Target, an NAD(P)-dependent oxidoreductase from Pseudomonadota: MELFRISGIYGPGRNLIERLRRGGYVAVAWDPPRYANRIHVDDLVEGVVAAIARPRPGRVVNLTDDLPSPHADYVRALARAAGAPDPLVLAPEEARRRLSPDYLAFFRANRRVSNRLLHRELLPRLRYPSFRAALPSLLAGGA

Starting antibody Fv: VH: QVQLQQPGAELVQPGTSVRLSCKASGYTFTDHYMHWVKQRPGQGLEWIGEIDPEKDKTNYNEKFKTKATLTVDKSSSTAYMQLSSLTSEDSAVYYCTREKLGSLALDYWGQGTLVTVSA VL: DIQMTQSPASLSASVGETVTITCRASGNVFFGLAWYQQKQGKSPQLLVYNINKLADGVPSRFSGSESGTQYSLKINSLQPEDFGSYYCQHGRPGSFTFGSGTKLELK

The two are predicted to dock like this:
């Protein structure tokens, strides 16, 4: 039995570009920073295919890219690349005063996970090591 | 126990300015955004703007950016709205209302001040 | 910004009936939505916040719900004190919008 720990999947048609284009997106600049983990769908697929081709019972693999990053950084970069309005980024105290607990729960995750085993055994290289490397593909795929 | 006290009425002349007051009690004034809302007789509710009493940070409905100015006095727990260059279109009830924490909703309302711009 | 289209503009009903008032948002709402009651000559009162949470002291015959971009306020078994105007409201930091209102009248 092998276990895959899959981080936040993104790709063409599975990202925040359309929401950001509507404007009024709100994110939080946590202090200290809270990190989210992501993987592009193409790298997720390649990682799973590689694991099927080279099975190893008991293996636990984190399917995540090379750059855990704060959600606010991801959203700002995506908005800029898409020509969308900049998100409103709140300080943590302000966010707690105004945003609902359910909305704040979206940011609850705060971990950086290693993908060392992914690189060593399955995918020596990722096609999209970070969301920044994927930006041109996301904008083209939106078409 | 939470109260937002507003004067009942103001009679004013066209072309002048008026400053409406909203005295808060029963809670920590600086913890909550304060909002102002316009309602003409027989009409719906119009959001004017918001102020953070802690930081004096304001945001306005674009329609009211040149009409209304929001301020606070922390020492008296009082919010103010100044309306400038009054016309008959400014005749309305004006409410102050407190933002409920964690909701972007308005949980306590003043009784409203009826502003009448004399014809 | 998100526009709120509230319907119906007016509604006649009898005591004991169940009524539903709706607001349609021009897009998905991420921050929730509130409902207010305003009786003739009085200030608005918060009924529902965050789509489906009842404000303190609001009777359980009131409930809020969502389906896609449509948001509803339901009043089960109308009471005499429920007649008046109802408003939905969307908000985000820096921008608040009310629906046009629904006048609920005794039939």
């Amino acid at each position: 039995m092998e276990l895959f720990r899959i981080s936040g999947i993104y790709g063409p048609g599975r990202n925040l570009i359309e929401r950001l284009r509507r404007g009024g997106y709100v994110a939080v600049a946590w202090d200290p920073p809270r990190y989210a983990n992501r993987i592009h769908v193409d790298d997720l697929v390649e990682g799973v295919v590689a694991a099927i081709a080279r099975p190893r019972p008991g293996r636990v693999v984190n399917l995540t890219d090379d750059l855990p990053s704060p959600h606010a950084d991801y959203v700002r970069a995506l908005a800029r690349a898409a020509g969308a309005p900049d998100p409103l980024v709140l300080a943590p105290e302000e966010a707690r005063r105004r945003l609902s607990p359910d909305y704040l729960a979206f940011f609850r995750a705060n971990r950086r996970v290693s993908n060392r085993l992914l690189h060593r055994e399955l995918l020596p290289r990722l096609r999209y090591p970070s969301f920044r490397a994927a930006l041109p593909s996301l904008l083209a795929g939106g078409a | 126990q939470v109260q937002l006290q507003q004067p009942g009425a103001e009679l004013v002349q066209p072309g002048t300015s008026v400053r409406l007051s909203c005295k808060a009690s029963g809670y920590t004034f600086t913890d909550h955004y304060m909002h102002w809302v316009k309602q003409r007789p027989g009409q719906g509710l119009e959001w004017i703007g918001e102020i953070d009493p802690e930081k004096d940070k304001t945001n306005y409905n674009e329609k009211f950016k040149t009409k209304a100015t929001l301020t606070v006095d922390k020492s008296s727990s009082t919010a103010y709205m100044q309306l400038s260059s009054l016309t008959s279109e400014d005749s309305a009830v004006y409410y102050c209302t407190r933002e409920k924490l964690g909701s972007l909703a308005l949980d306590y309302w003043g009784q409203g001040t009826l502003v009448t711009v004399s014809a | 910004d998100i526009q709120m289209t509230q319907s119906p503009a007016s509604l006649s009903a009898s005591v004991g009936e169940t009524v539903t008032i709706t607001c349609r948002a021009s897009g998905n709402v991420f921050f929730g939505l509130a409902w207010y009651q305003q009786k003739q000559g009085k200030s608005p009162q918060l009924l529902v916040y965050n789509i489906n949470k009842l404000a303190d002291g609001v009777p359980s015959r009131f409930s809020g719900s969502e389906s896609g971009t449509q948001y509803s306020l339901k009043i089960n078994s109308l009471q005499p004190e429920d007649f008046g105007s109802y408003y939905c409201q969307h908000g985000r930091p820096g921008s608040f919008t009310f629906g046009s209102g629904t006048k609920l009248e005794l039939k």

The site on the target includes helical residues R19, R22, E94, R97, R98, D102 and Y103, hydrophobic strand residues V26, L88 and L90, and loops around G24 and S100. Antibody residues are marked HC (heavy chain) or LC (light chain), and unmarked residues are the target's. Numbering is sequential along each chain. Every structure and binding outcome here is predicted, and none is measured. Each mutant is built on and compared with the baseline, the best design so far.

Should HC Y33F be avoided? No, it boosts predicted binding. In CDR-H1, the tyrosine hydrogen-bonds to E94 and lies against E94, R97 and R98. Phenylalanine gives up the bond but keeps the packing, and HC L101 now rests on R97, suggesting that the hydroxyl is dispensable. This mutant becomes the baseline.

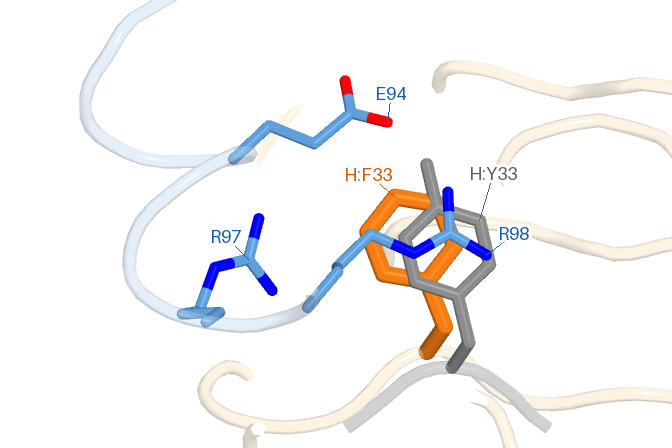
HC Y33F beside E94, R97 and R98, with the old side chain gray, the new one orange and target residues blue. Only one of the repeated predictions is pictured each time, with dashes for its possible hydrogen bonds; only those that persist from model to model count as bonds in the text.

Does HC H32Q with HC E50D compromise binding? No, it roughly matches the baseline in the prediction and is not kept. Either residue at HC 32 only grazes R97. In CDR-H2, the shorter aspartate preserves the salt bridge to R98, so charge may matter more than reach there.

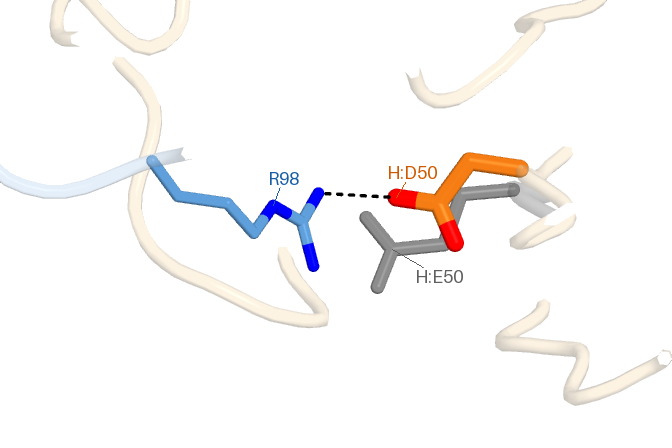
HC E50D beside R98.

How would you characterise the effect of HC L101M with LC P93D? Very unfavourable: predicted binding suffers greatly, and the pair is dropped. The CDR-H3 leucine lies against R97 and the CDR-L3 proline against L90, but the mutant cannot be placed reliably. A charge beside a hydrophobic strand is plausibly costly, though either mutation could be responsible.

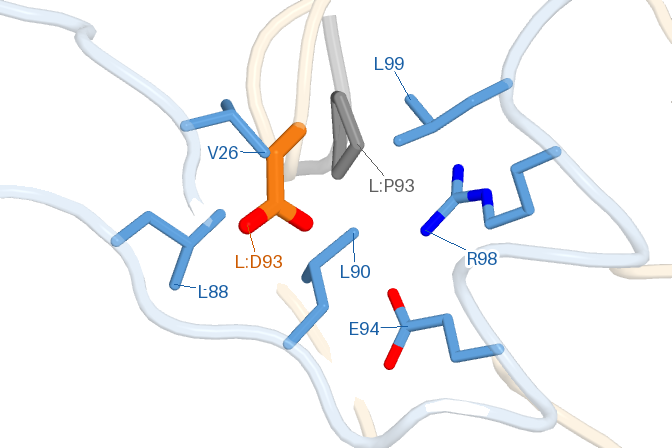
LC P93D laid onto the baseline pose, near V26, L88, L90 and E94.

Is binding lost with LC P93L alone? Yes, predicted binding declines, so proline stays. Leucine extends the contact from L90 to V26, L88 and R98, but E94 loses its packing with HC F33 and its salt bridge with HC K57. The compact, rigid proline may let both chains seat together, which extra hydrophobic contact cannot replace.

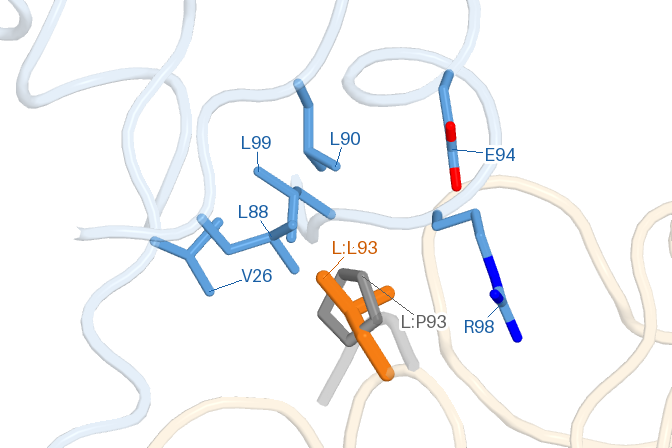
LC P93L among V26, L88, L90 and R98.

Would HC K55N with LC P93W tighten or loosen the grip on the target? It is predicted to loosen it greatly, and neither is kept. In CDR-H2, asparagine loses the lysine's faint contact with E93. Tryptophan spreads beyond L90 to L88, E94, R98 and L99 and hydrogen-bonds to E94. Again a broader contact fails to pay, although the two mutations' effects cannot be separated.

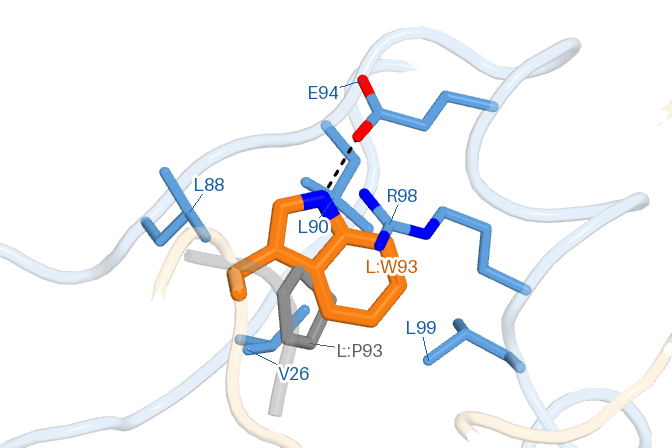
LC P93W among L88, L90, E94, R98 and L99.

Should HC D52G with HC E99Y be avoided? Yes, predicted binding drops sharply, and the baseline stands. HC D52 in CDR-H2 forms a salt bridge with R97, as HC E99 in CDR-H3 does with R98. No dependable binding arrangement emerges for the mutant, probably because these arginines lose acidic partners.

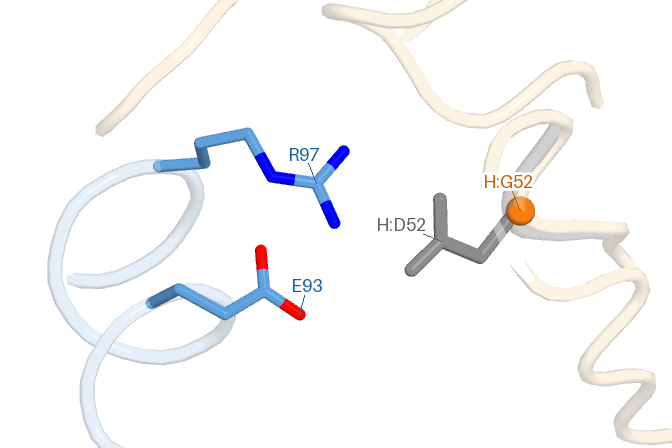
HC D52G laid onto the baseline pose, beside E93 and R97.

Does HC E99K with LC P93M compromise binding? Yes, severely in the prediction, so both are discarded. The mutant's position on the target is uncertain. Lysine puts a positive charge where an acid paired with R98, and methionine replaces the proline against L90; either could account for the loss.

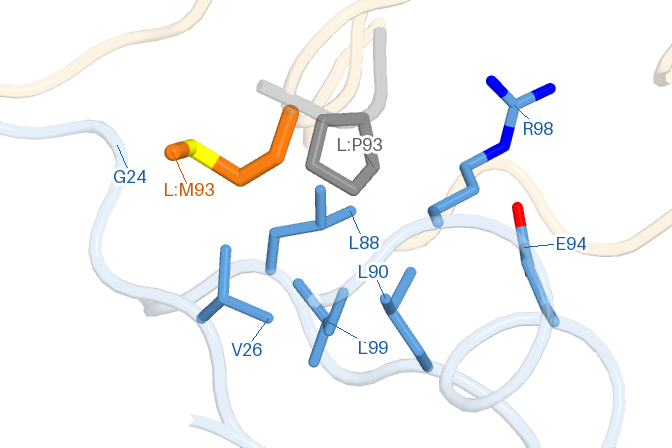
LC P93M with V26, L88, L90 and R98.

What is the effect of HC S103D with LC F31N? Neutral: predicted binding is essentially unaltered, and the baseline stays. Aspartate in CDR-H3 loses the serine's backbone hydrogen bond to R98. In CDR-L1, asparagine trades packing against V26, L99 and Y103 for a hydrogen bond to S100. HC G102 also gains a backbone bond to S100, and LC F30 moves from R19 to V26 and L99, so gains may offset losses.

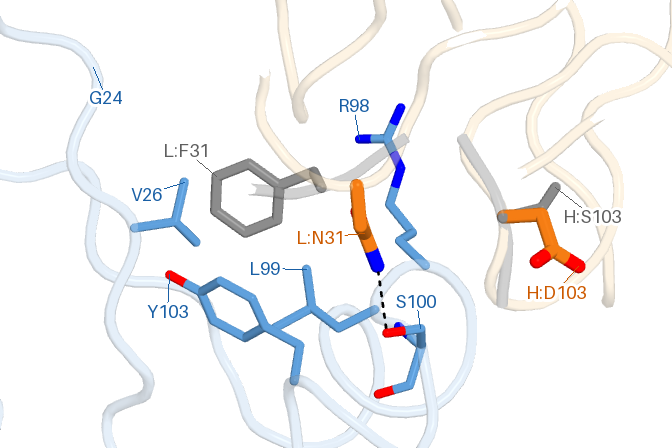
LC F31N and HC S103D with V26, R98, L99, S100 and Y103.

Is binding lost with LC F30N and LC G32S? No, the prediction is a gain. At LC 30, phenylalanine leans on R19, whereas asparagine hydrogen-bonds to the G24 backbone and meets Y103. LC N28 takes over at R19 and HC L104 gains a backbone bond to R98, while some packing on V26, E94 and R97 goes. LC 32 makes no lasting contact either way but might shape CDR-L1, so credit belongs to the pair. Both enter the baseline.

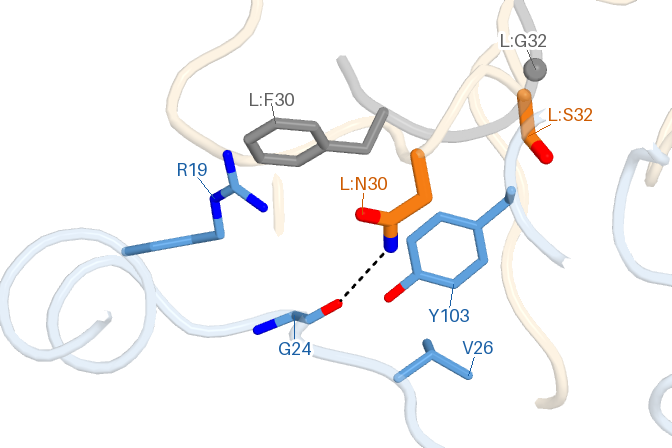
LC F30N and LC G32S with R19, G24, V26 and Y103.

Would LC G27D tighten or loosen the grip? Neither, by the prediction, so it is left out. Where this CDR-L1 glycine only brushes R22, aspartate presses against it and forms a salt bridge. However, LC N28 loses its hold on R19 and LC N30 its bond to G24, which may cancel the benefit.

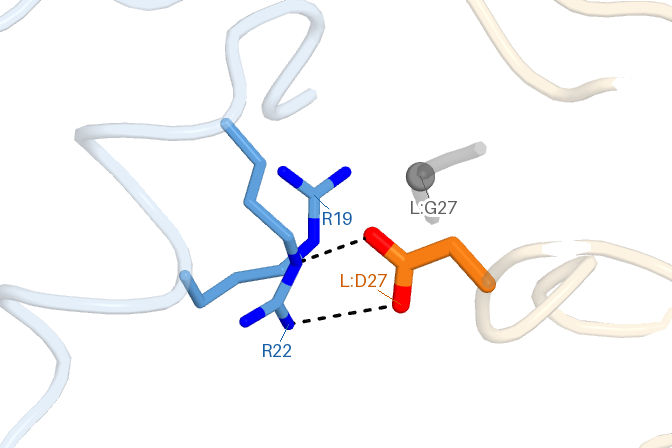
LC G27D beside R19 and R22.

Should HC L104M be avoided? Not necessarily; it is predicted to be neutral, though it is not adopted. Methionine lies against R98 as the CDR-H3 leucine does, and the backbone hydrogen bond to R98 disappears at no evident cost.

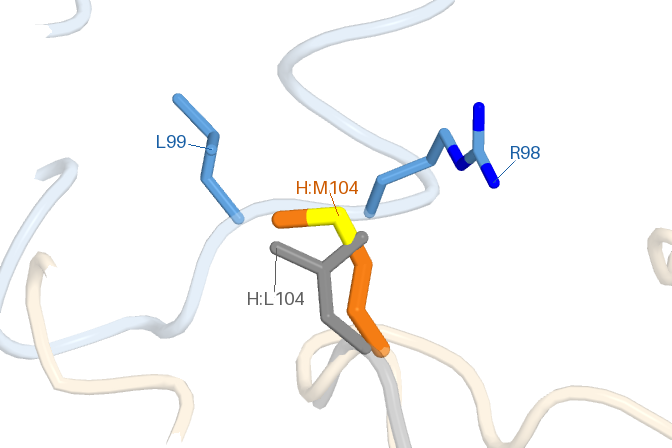
HC L104M beside R98 and L99.

Does HC K55N with LC R92M compromise binding? No, computed binding about equals that of the baseline, which remains. HC K55 by now forms a salt bridge with E93, and asparagine forfeits it. In CDR-L3, methionine settles on G24 and L88, which arginine only skims. That HC K55N is tolerated here points to LC P93W as the likelier cause of their earlier joint loss.

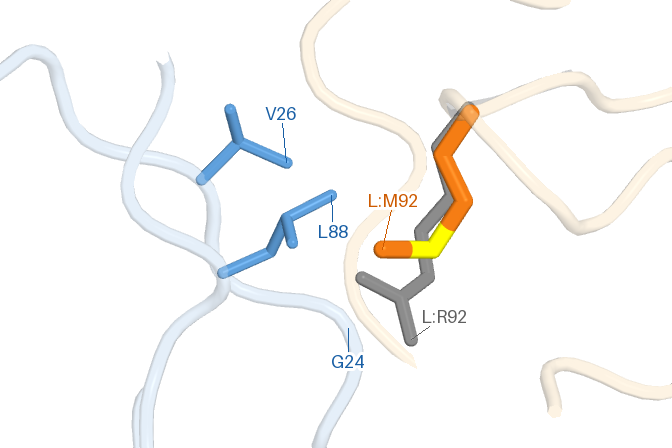
LC R92M near G24, V26 and L88.

How would you characterise HC D31T with LC N28S? Neutral: modelled binding hardly moves, and neither is retained. HC 31 bonds to R97 through the backbone, which threonine does too. Serine at LC 28 still packs and hydrogen-bonds at R19, while exchanging a bond to R22 for a backbone bond to G23. Either small polar residue seems to serve.

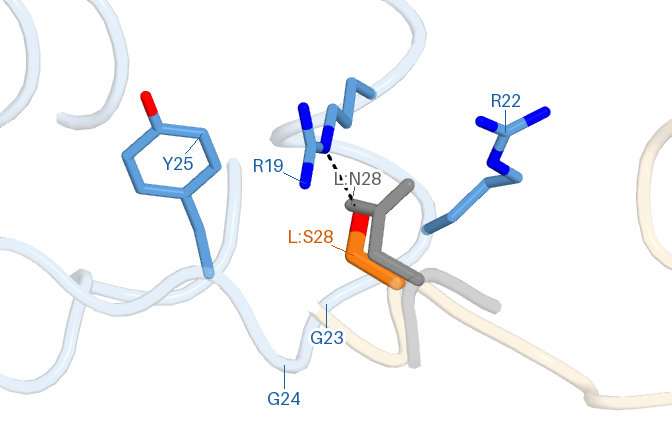
LC N28S near R19, R22 and G23.

Is binding lost with HC L104M and LC F96Y? No, it is predicted to be preserved, and the baseline is unchanged. Methionine again lacks the backbone bond to R98, here lying against R98 and L99. In CDR-L3, tyrosine hydrogen-bonds to R98, which phenylalanine scarcely reaches. That arginine may already have enough polar partners.

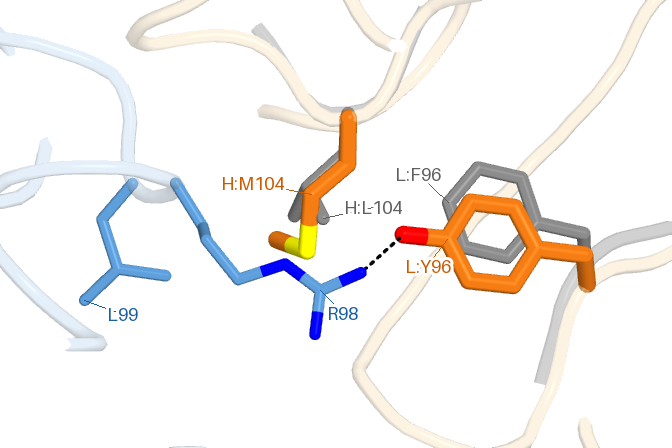
HC L104M and LC F96Y beside R98 and L99.

Would LC N30E with LC R92S tighten or loosen the grip? Neither is expected, and the pair is set aside. Glutamate swaps the asparagine's contacts with G24 and Y103 for a salt bridge to R19, while LC N28 lets go of R19. Serine loses the arginine's marginal contacts with G24, V26 and L88. As with LC G27D, a new salt bridge appears merely to replace existing interactions.

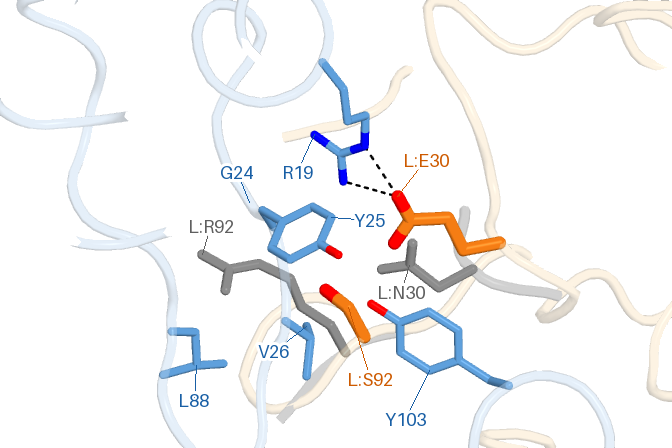
LC N30E and LC R92S with R19, G24, V26, L88 and Y103.

Should HC F33H with LC F31E be avoided? No, it improves predicted binding. Histidine gives up packing on R97 but stays against R98 and hydrogen-bonds to it. At LC 31, phenylalanine contacts D102, Y103 and F106; glutamate keeps Y103 and hydrogen-bonds to S100. LC N30 also gains contact with Y25 and a bond to the V26 backbone. These gains apparently outweigh an acid close to D102 and the loss of the HC K57 salt bridge to E94. Both mutations are carried forward, and neither can be credited alone.

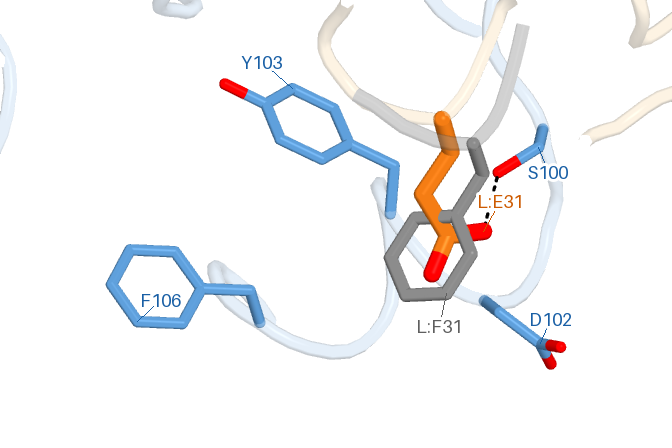
LC F31E near S100, D102, Y103 and F106.

The best design overall carries HC Y33H, LC F30N, LC F31E and LC G32S. It is predicted to bind far better than the starting antibody, with moderate confidence in the modelled interface.

Its sequence: VH: QVQLQQPGAELVQPGTSVRLSCKASGYTFTDHHMHWVKQRPGQGLEWIGEIDPEKDKTNYNEKFKTKATLTVDKSSSTAYMQLSSLTSEDSAVYYCTREKLGSLALDYWGQGTLVTVSA VL: DIQMTQSPASLSASVGETVTITCRASGNVNESLAWYQQKQGKSPQLLVYNINKLADGVPSRFSGSESGTQYSLKINSLQPEDFGSYYCQHGRPGSFTFGSGTKLELK

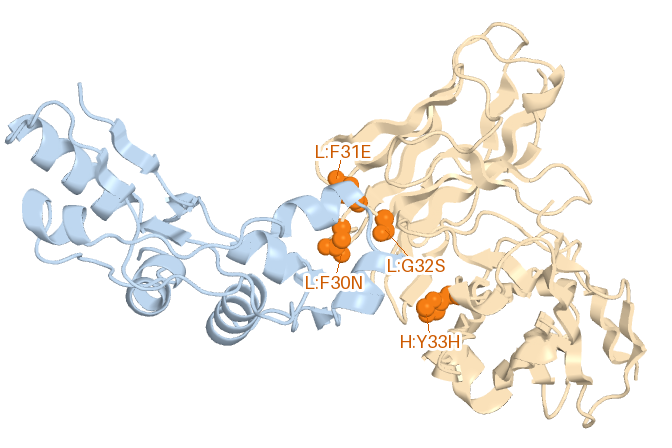
The final complex, with the target pale blue, the antibody pale orange and side chains that differ from the start as orange spheres.

Against this target, the predictions favour acids around R97 and R98: HC D52 for the first, and HC E50 (or aspartate) and HC E99 for the second. The backbone of HC 102 to 104 adds hydrogen bonds to these arginines. A ring at HC 33 lies against R98, with histidine present in the best combination.

In CDR-L1, they favour polar side chains: LC N28 at R19 and G23, LC N30 along the backbone of G24 and V26, and LC E31 at S100 and Y103. Nearby, LC K53 pairs with D102. Beside L88 and L90 they favour proline at LC 93, since every mutant replacing it fares worse.

The changes to avoid are replacing that proline and, on the evidence of paired mutations, removing or reversing the acids facing R97 and R98. Extra salt bridges to R19 or R22 bring no predicted gain when they displace existing contacts.